The starting design is an 89-residue minibinder that lays its second and third helices against a largely helical site on a tetracyclin repressor-like C-terminal domain-containing protein.

Target sequence: MRDDLVTVLEFMRRRGLAKRHSALLRSVITQMHAHKELWRAYDENVIAARRATLRAVLRRGRESGEIRADVDLELLADLFTGPMLARAMLHEWKELPDGLAERIVDTVLEGVSPRR

Starting binder sequence: MIKDIKELIELLKKKKEETKNPYIKEDISMAIFYLQYLEFILSKSDDGGDDDYIKNKSIAVILVLMEILDNDPDVVEILKKLLKKVKRR

Predicted complex (target, then binder):
């Protein structure tokens, strides 16, 4: 579970370091506000696919007991991806240091693991 | 040009189903979105949009697509042909 989550977030981090792609994505996000068809396309192709991958990993972790049974997995998926997205929106992707994916995963998992 | 983009989207959907690598699946999904965005901005050219702005944006999109899909030489060649068409407009 941990290694799969780190792999997903590291993929997001590396994509955020690609300056040409990041610049294009910021420009496109501005246009999505004005054009719901673009937002729908982004949601269907990008957000939904990543969410499905995370949901599958997290569901297995809850079944295995690595995550407490009462945890809302949709909220948990947001907790894993939120820090990467916040840095993309509030800062240029320059603040994506090595090890960030691991630190995010370890911090969040500590909050949802069984205490005992 | 729109026809070429739609054909590439369908090719990528097929490639997405065929691969078991989740990172290639995610790259293909992002590429499909950017092709749909390319369709969107090119339709604005037909509605009397700024042709130079649309041309430069289309070039930027195609270059990003080539970076995302650089592991598939057949797709890269299709993108190179599409890029040449955009530059001639």
């Amino acid at each position: 579970m941990r290694d799969d989550l780190v792999t997903v977030l590291e993929f997001m981090r590396r994509r955020g370091l690609a300056k040409r792609h990041s610049a294009l994505l910021r420009s496109v996000i501005t246009q999505m506000h004005a054009h719901k068809e673009l937002w729908r396309a982004y949601d269907e192709n990008v957000i939904a696919a990543r969410r499905a991958t995370l949901r599958a990993v997290l569901r297995r972790g809850r079944e295995s007991g690595e995550i407490r049974a009462d945890v809302d997995l949709e909220l948990l998926a947001d907790l894993f991806t939120g820090p990467m997205l916040a840095r993309a929106m509030l800062h240029e992707w320059k603040e994506l240091p090595d090890g960030l994916a691991e630190r995010i995963v370890d911090t969040v998992l500590e909050g949802v693991s069984p205490r005992r | 040009m729109i026809k070429d983009i739609k054909e590439l989207i369908e090719l990528l959907k097929k490639k997405k189903e065929e691969t078991k690598n989740p990172y290639i699946k995610e790259d293909i999904s992002m590429a499909i979105f950017y092709l749909q965005y390319l369709e969107f901005i090119l339709s604005k050219s037909d509605d009397g949009g700024d042709d130079d702005y649309i041309k430069n944006k289309s070039i930027a999109v195609i270059l990003v697509l080539m970076e995302i899909l650089d592991n598939d030489p057949d797709v890269v060649e299709i993108l190179k042909k599409l890029l040449k068409k955009v530059k001639r407009r």

The structures here are computed, and every effect on binding is a prediction drawn from them, not a measurement.

The binder's helix 2 runs from target Phe11, across His21 and Val28, to Leu38, while helix 3 covers target Arg20 and Leu24. Each mutant carries substitutions in the binder and is compared with the parent, the best design so far.

## Positions 36 and 44

Gln36 hydrogen-bonds to target Asn45, and Lys44 grazes target His35. What follows from changing Gln36 to Asn and Lys44 to Tyr? Predicted binding is weaker. The shorter Asn36 rests on target Ala41 without the hydrogen bond, and Tyr44 finds no lasting partner. Either substitution could be responsible.

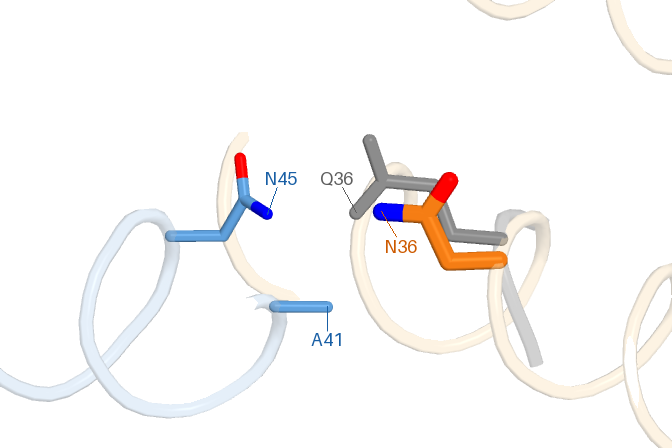
Gln36 to Asn beside target Ala41 and Asn45, with the old side chain gray, the new one orange and target residues blue. Only one of the repeated predictions is pictured each time, with dashes for its possible hydrogen bonds; the description keeps to bonds found in a majority of the models.

## Position 27

Asp27 lies against target Phe11 and forms a salt bridge with target Arg15. How does Asp27 to Met fare? It is predicted to be advantageous, and this mutant becomes the parent. Met27 keeps only the Phe11 contact, so a nonpolar neighbor for that ring may be worth more than the charge pair.

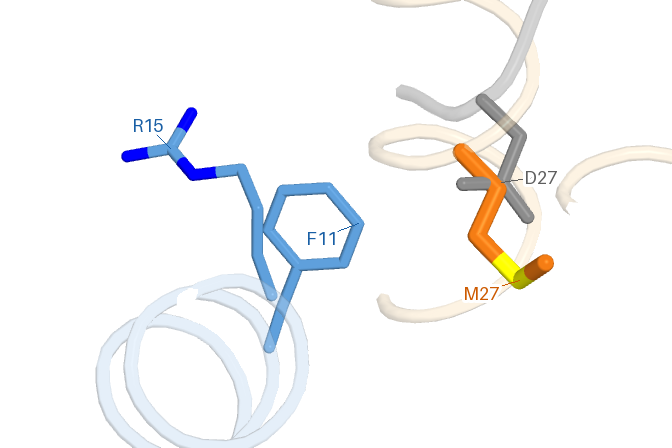
Asp27 to Met with target Phe11 and Arg15.

## Position 30

Met30 touches target His21, Tyr42 and Val46. Does Met30 to Phe make a difference? Predicted binding is about the same, so the parent stays. The ring trades Tyr42 for target Arg15 and Leu25. Binder Pro22 gains contact with target Phe11 while Glu26 and Met27 lose it, so gains and losses may cancel.

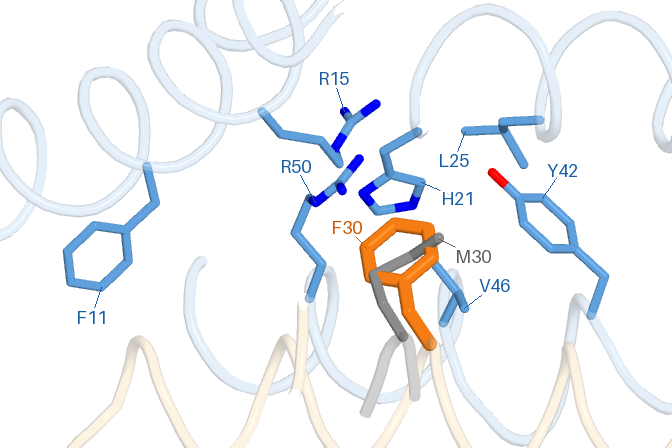
Met30 to Phe among target Phe11, Arg15, His21, Leu25, Tyr42 and Val46.

## Positions 22 and 34

Pro22 rests on target Thr7, while Tyr34 hydrogen-bonds to target His21 and lies against it and Leu24. What about Pro22 to Glu with Tyr34 to Val? The pair is predicted to be severely damaging, and no reliable bound arrangement emerges. Valine lacks tyrosine's reach and hydroxyl, a plausible cause, though Glu22 may contribute.

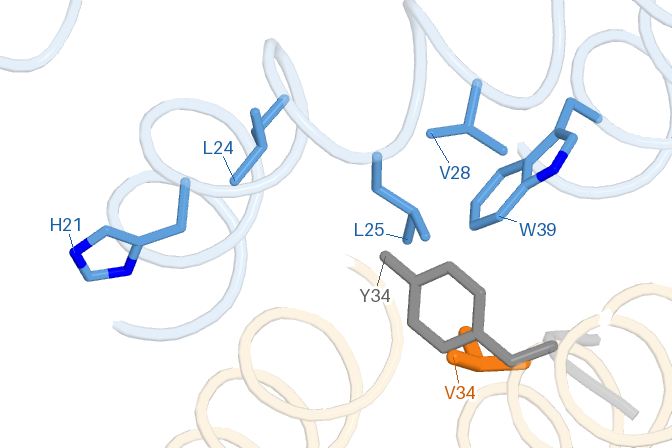
Tyr34 to Val near target His21, Leu24, Leu25 and Val28.

## Position 33

Phe33 sits among target Val28, Met32, Ala41 and Tyr42. What does Phe33 to Leu do? It is predicted to be tolerated, without displacing the parent. Leu33 swaps Met32 for target Asn45, and binder Tyr34 and Tyr37 pick up contacts. Hydrophobic bulk seems to matter here more than aromaticity.

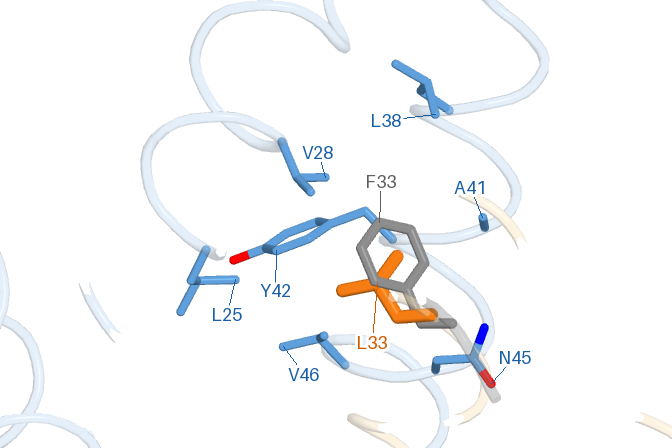
Phe33 to Leu among target Val28, Ala41, Tyr42 and Asn45.

## Position 26

Glu26 leans on target Phe11 and pairs with target Arg50. How does Glu26 to Gln compare? Predicted binding is stronger, making this the new parent. Gln26 gives up the salt bridge but touches target Val8 as well as Phe11. A neutral side chain is probably easier to bury against this nonpolar patch.

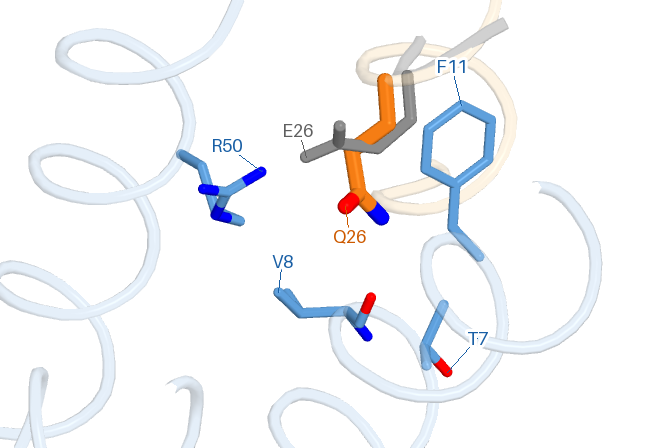
Glu26 to Gln with target Val8, Phe11 and Arg50.

## Position 67

On helix 3, Glu67 lies along target Arg20 and forms a salt bridge with it. What comes of Glu67 to Gln? The substitution is predicted to be damaging. Gln67 only brushes target Ala18 and Arg20. Since the two side chains have similar shapes, the missing charge is the likely cause.

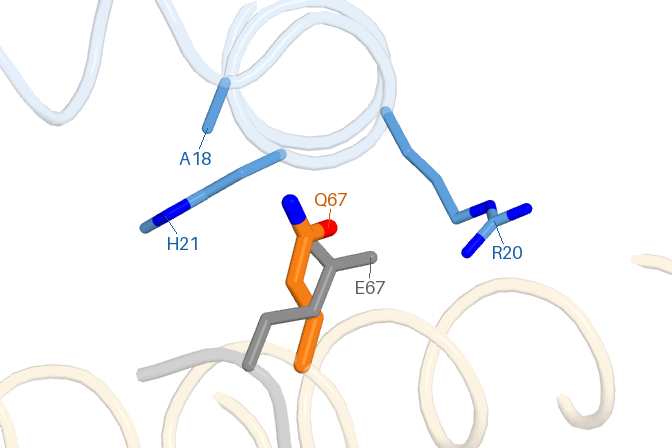
Glu67 to Gln near target Ala18 and Arg20.

## Position 40

Phe40 covers target His35, Glu37 and Leu38. Does Phe40 to Trp alter the picture? Predicted binding hardly moves, and the parent stands. Trp40 keeps those contacts and adds a hydrogen bond to Glu37, which may do little more than replace bonds to water.

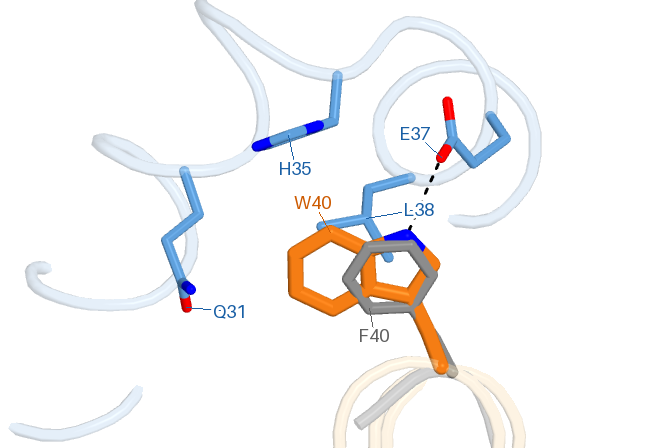
Phe40 to Trp against target His35, Glu37 and Leu38.

## Positions 26 and 60

Gln26 contacts target Val8 and Phe11, and Ala60 only skims target Leu24. What happens with Gln26 to Leu and Ala60 to Tyr? Together they are predicted to be tolerated, but neither is kept. Leu26 holds the same partners, while Tyr60 lies on target Arg20 and Leu24 and hydrogen-bonds to the Arg20 backbone. The added contacts bring no net gain, though opposing effects could be hidden.

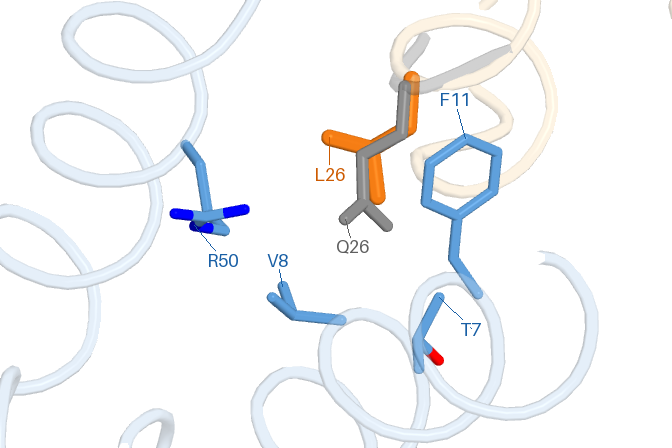
Gln26 to Leu beside target Val8 and Phe11.

## Positions 34 and 61

Tyr34, hydrogen-bonded to target His21, shares target Leu24 with Val61. Where do Tyr34 to Asn and Val61 to Leu lead? Predicted binding is far weaker, and the binder cannot be placed with any certainty. Both mutants lacking Tyr34 behave this way, which points to its loss, although each carries another substitution.

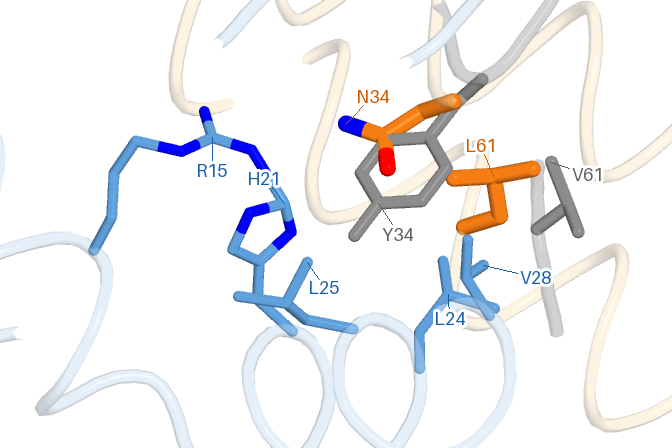
Tyr34 to Asn and Val61 to Leu near target His21, Leu24 and Val28.

## Position 67 again

The parent's Glu67 still pairs with target Arg20. What is the effect of Glu67 to Arg? Predicted binding weakens. Arg67 brings a positive charge close to Arg20, presumably replacing attraction with repulsion, and new contacts from binder Met30 and Gln36 do not compensate.

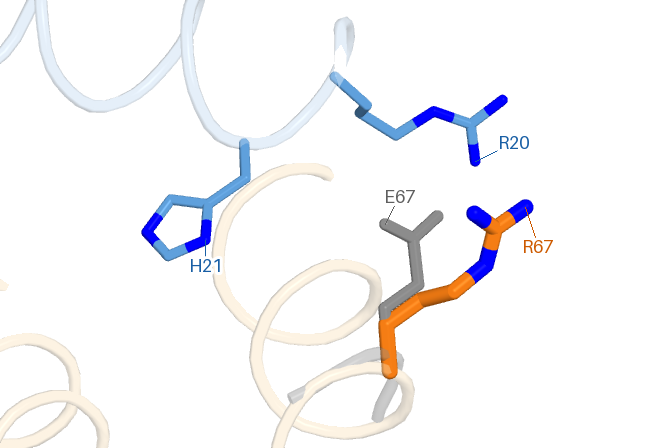
Glu67 to Arg near target Arg20 and His21.

## Positions 29 and 30

Ser29 grazes target Asn45, and in this parent Met30 rests on target Val46. How do Ser29 to Gly and Met30 to Phe work together? The combination is predicted to be advantageous and becomes the parent. Phe30 spans target Phe11, Arg15, His21, Tyr42 and Val46, and binder Gln26 gains a hydrogen bond to the target's Val8 backbone.

Gly29 makes little contact but may let the ring settle. Phe30 alone was neutral in an earlier parent that still had Glu26, so neither substitution can take sole credit.

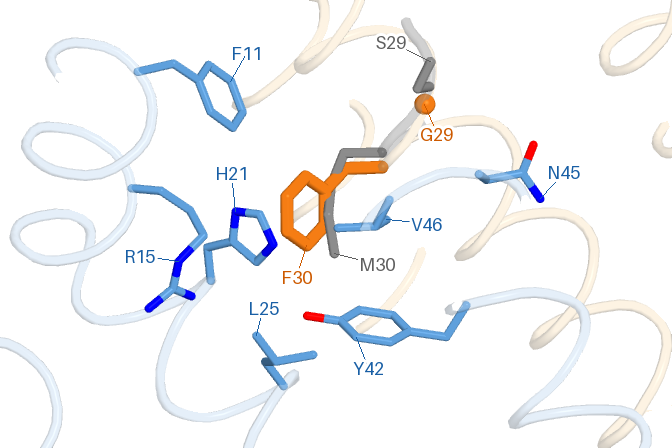
Ser29 to Gly and Met30 to Phe with target Phe11, Arg15, His21, Tyr42, Asn45 and Val46.

## Position 22

Pro22 now touches target Asp4 and Thr7. Does Pro22 to Lys shift the balance? No real change in binding is predicted, and proline stays. Lys22 forms a salt bridge with Asp4 and reaches target Thr53, but losing Thr7 and binder Gln26's hydrogen bond may offset this.

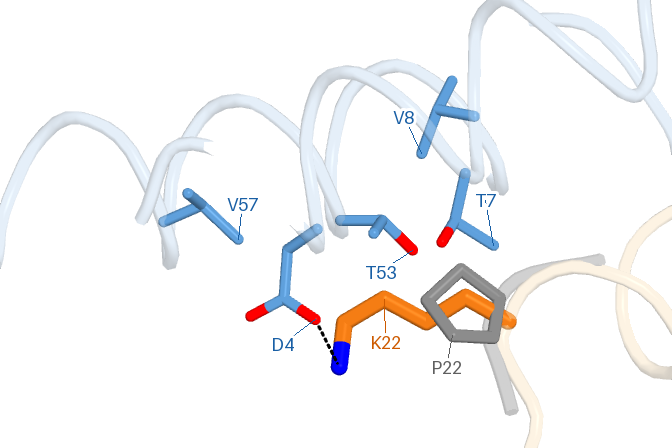
Pro22 to Lys near target Asp4, Thr7 and Thr53.

## Position 23

Tyr23 lies across target Thr7, Phe11 and Arg14. What does Tyr23 to Phe change? The substitution is predicted to be tolerated and is not carried forward. Phe23 loses Thr7 but keeps the other two, suggesting that the ring does most of the work.

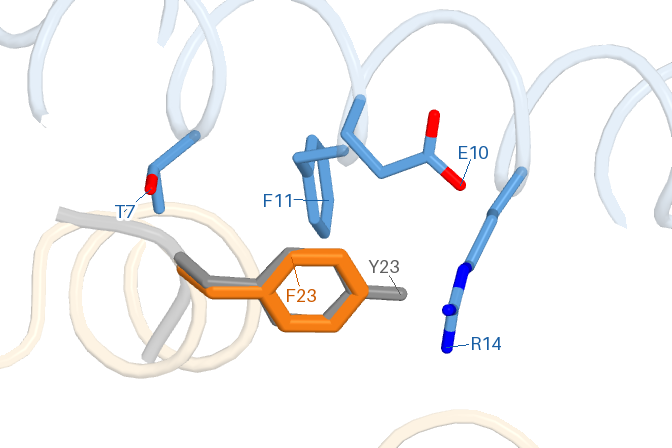
Tyr23 to Phe with target Thr7, Phe11 and Arg14.

## Position 67 in the current parent

With Gly29 and Phe30 in place, Glu67 retains its salt bridge to target Arg20. How does Glu67 to Arg fare in this setting? It is again predicted to be damaging. Arg67 has no stable partner, and binder Gln26, Phe30 and Ile68 lose interactions. The common thread at this position appears to be the lost charge pair.

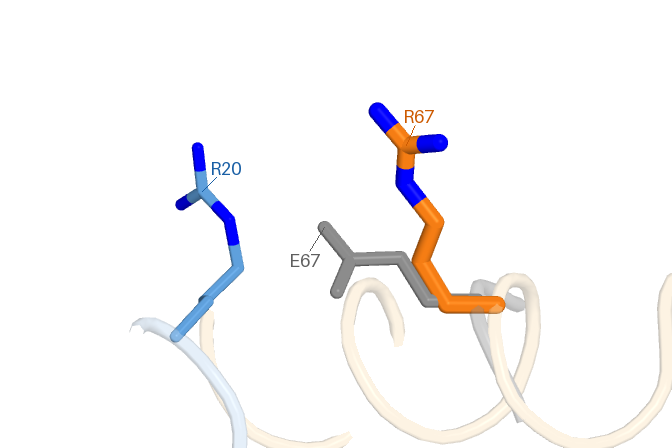
Glu67 to Arg with target Arg20.

## Position 36

Gln36 still hydrogen-bonds to target Asn45. What results from Gln36 to Met? Predicted binding holds level, so the parent remains. Met36 settles against target Ala41 instead. The hydrogen bond thus seems replaceable, and its loss alone is unlikely to explain the earlier mutant with Asn36 and Tyr44.

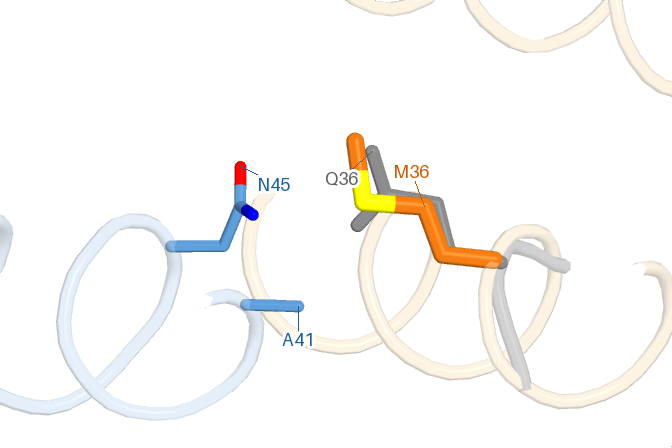
Gln36 to Met beside target Ala41 and Asn45.

## Position 37

Tyr37 contacts target Val28, Gln31 and Leu38 and hydrogen-bonds to Gln31. What does Tyr37 to Thr bring? Predicted binding is much weaker. Thr37 reaches only Leu38, and binder Gln26 loses its hydrogen bond. Threonine is probably too short to fill the space or reach Gln31.

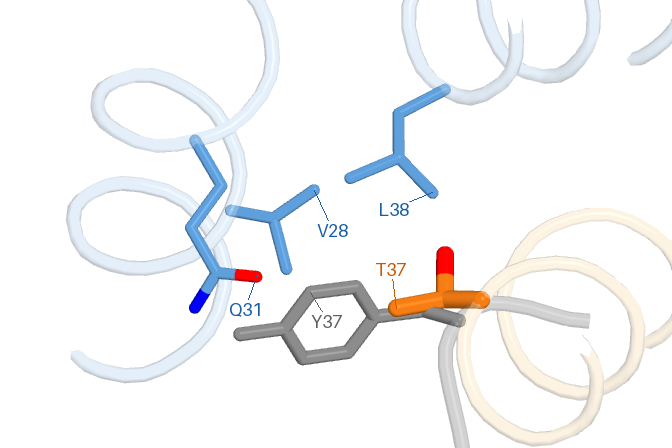
Tyr37 to Thr with target Val28, Gln31 and Leu38.

## What the predictions favor

The best design combines Glu26 to Gln, Asp27 to Met, Ser29 to Gly and Met30 to Phe. Its predicted binding is far stronger than that of the starting design, and its interface is modeled with confidence.

Final binder sequence: MIKDIKELIELLKKKKEETKNPYIKQMIGFAIFYLQYLEFILSKSDDGGDDDYIKNKSIAVILVLMEILDNDPDVVEILKKLLKKVKRR

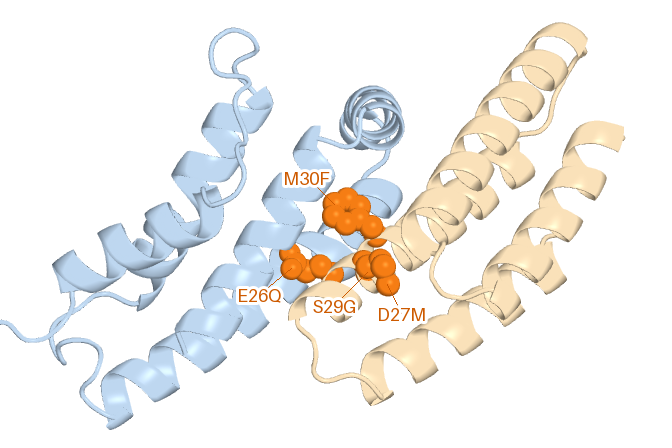
The final complex, with the target pale blue, the binder pale orange and side chains that differ from the start as orange spheres.

The predictions favor a core of large side chains on the binder's helix 2. Tyr37 belongs against target Val28, Gln31 and Leu38, and Tyr34 against target His21 and Leu24, though the evidence for Tyr34 comes only from double mutants. Phe30, paired with Gly29, suits the surface between target Phe11 and Val46. Position 33 takes Phe or Leu, and positions 23 and 40 accept either aromatic residue tried, while 22 and 36 allow some variety.

Near target Phe11, uncharged residues are favored at binder positions 26 and 27, even at the cost of salt bridges, although Met27 has no steady target contact in the final model. Opposite target Arg20, position 67 wants its negative charge. The things to avoid are neutralizing or reversing that charge, shrinking the tyrosines at 34 and 37, and assuming that an extra contact will strengthen predicted binding.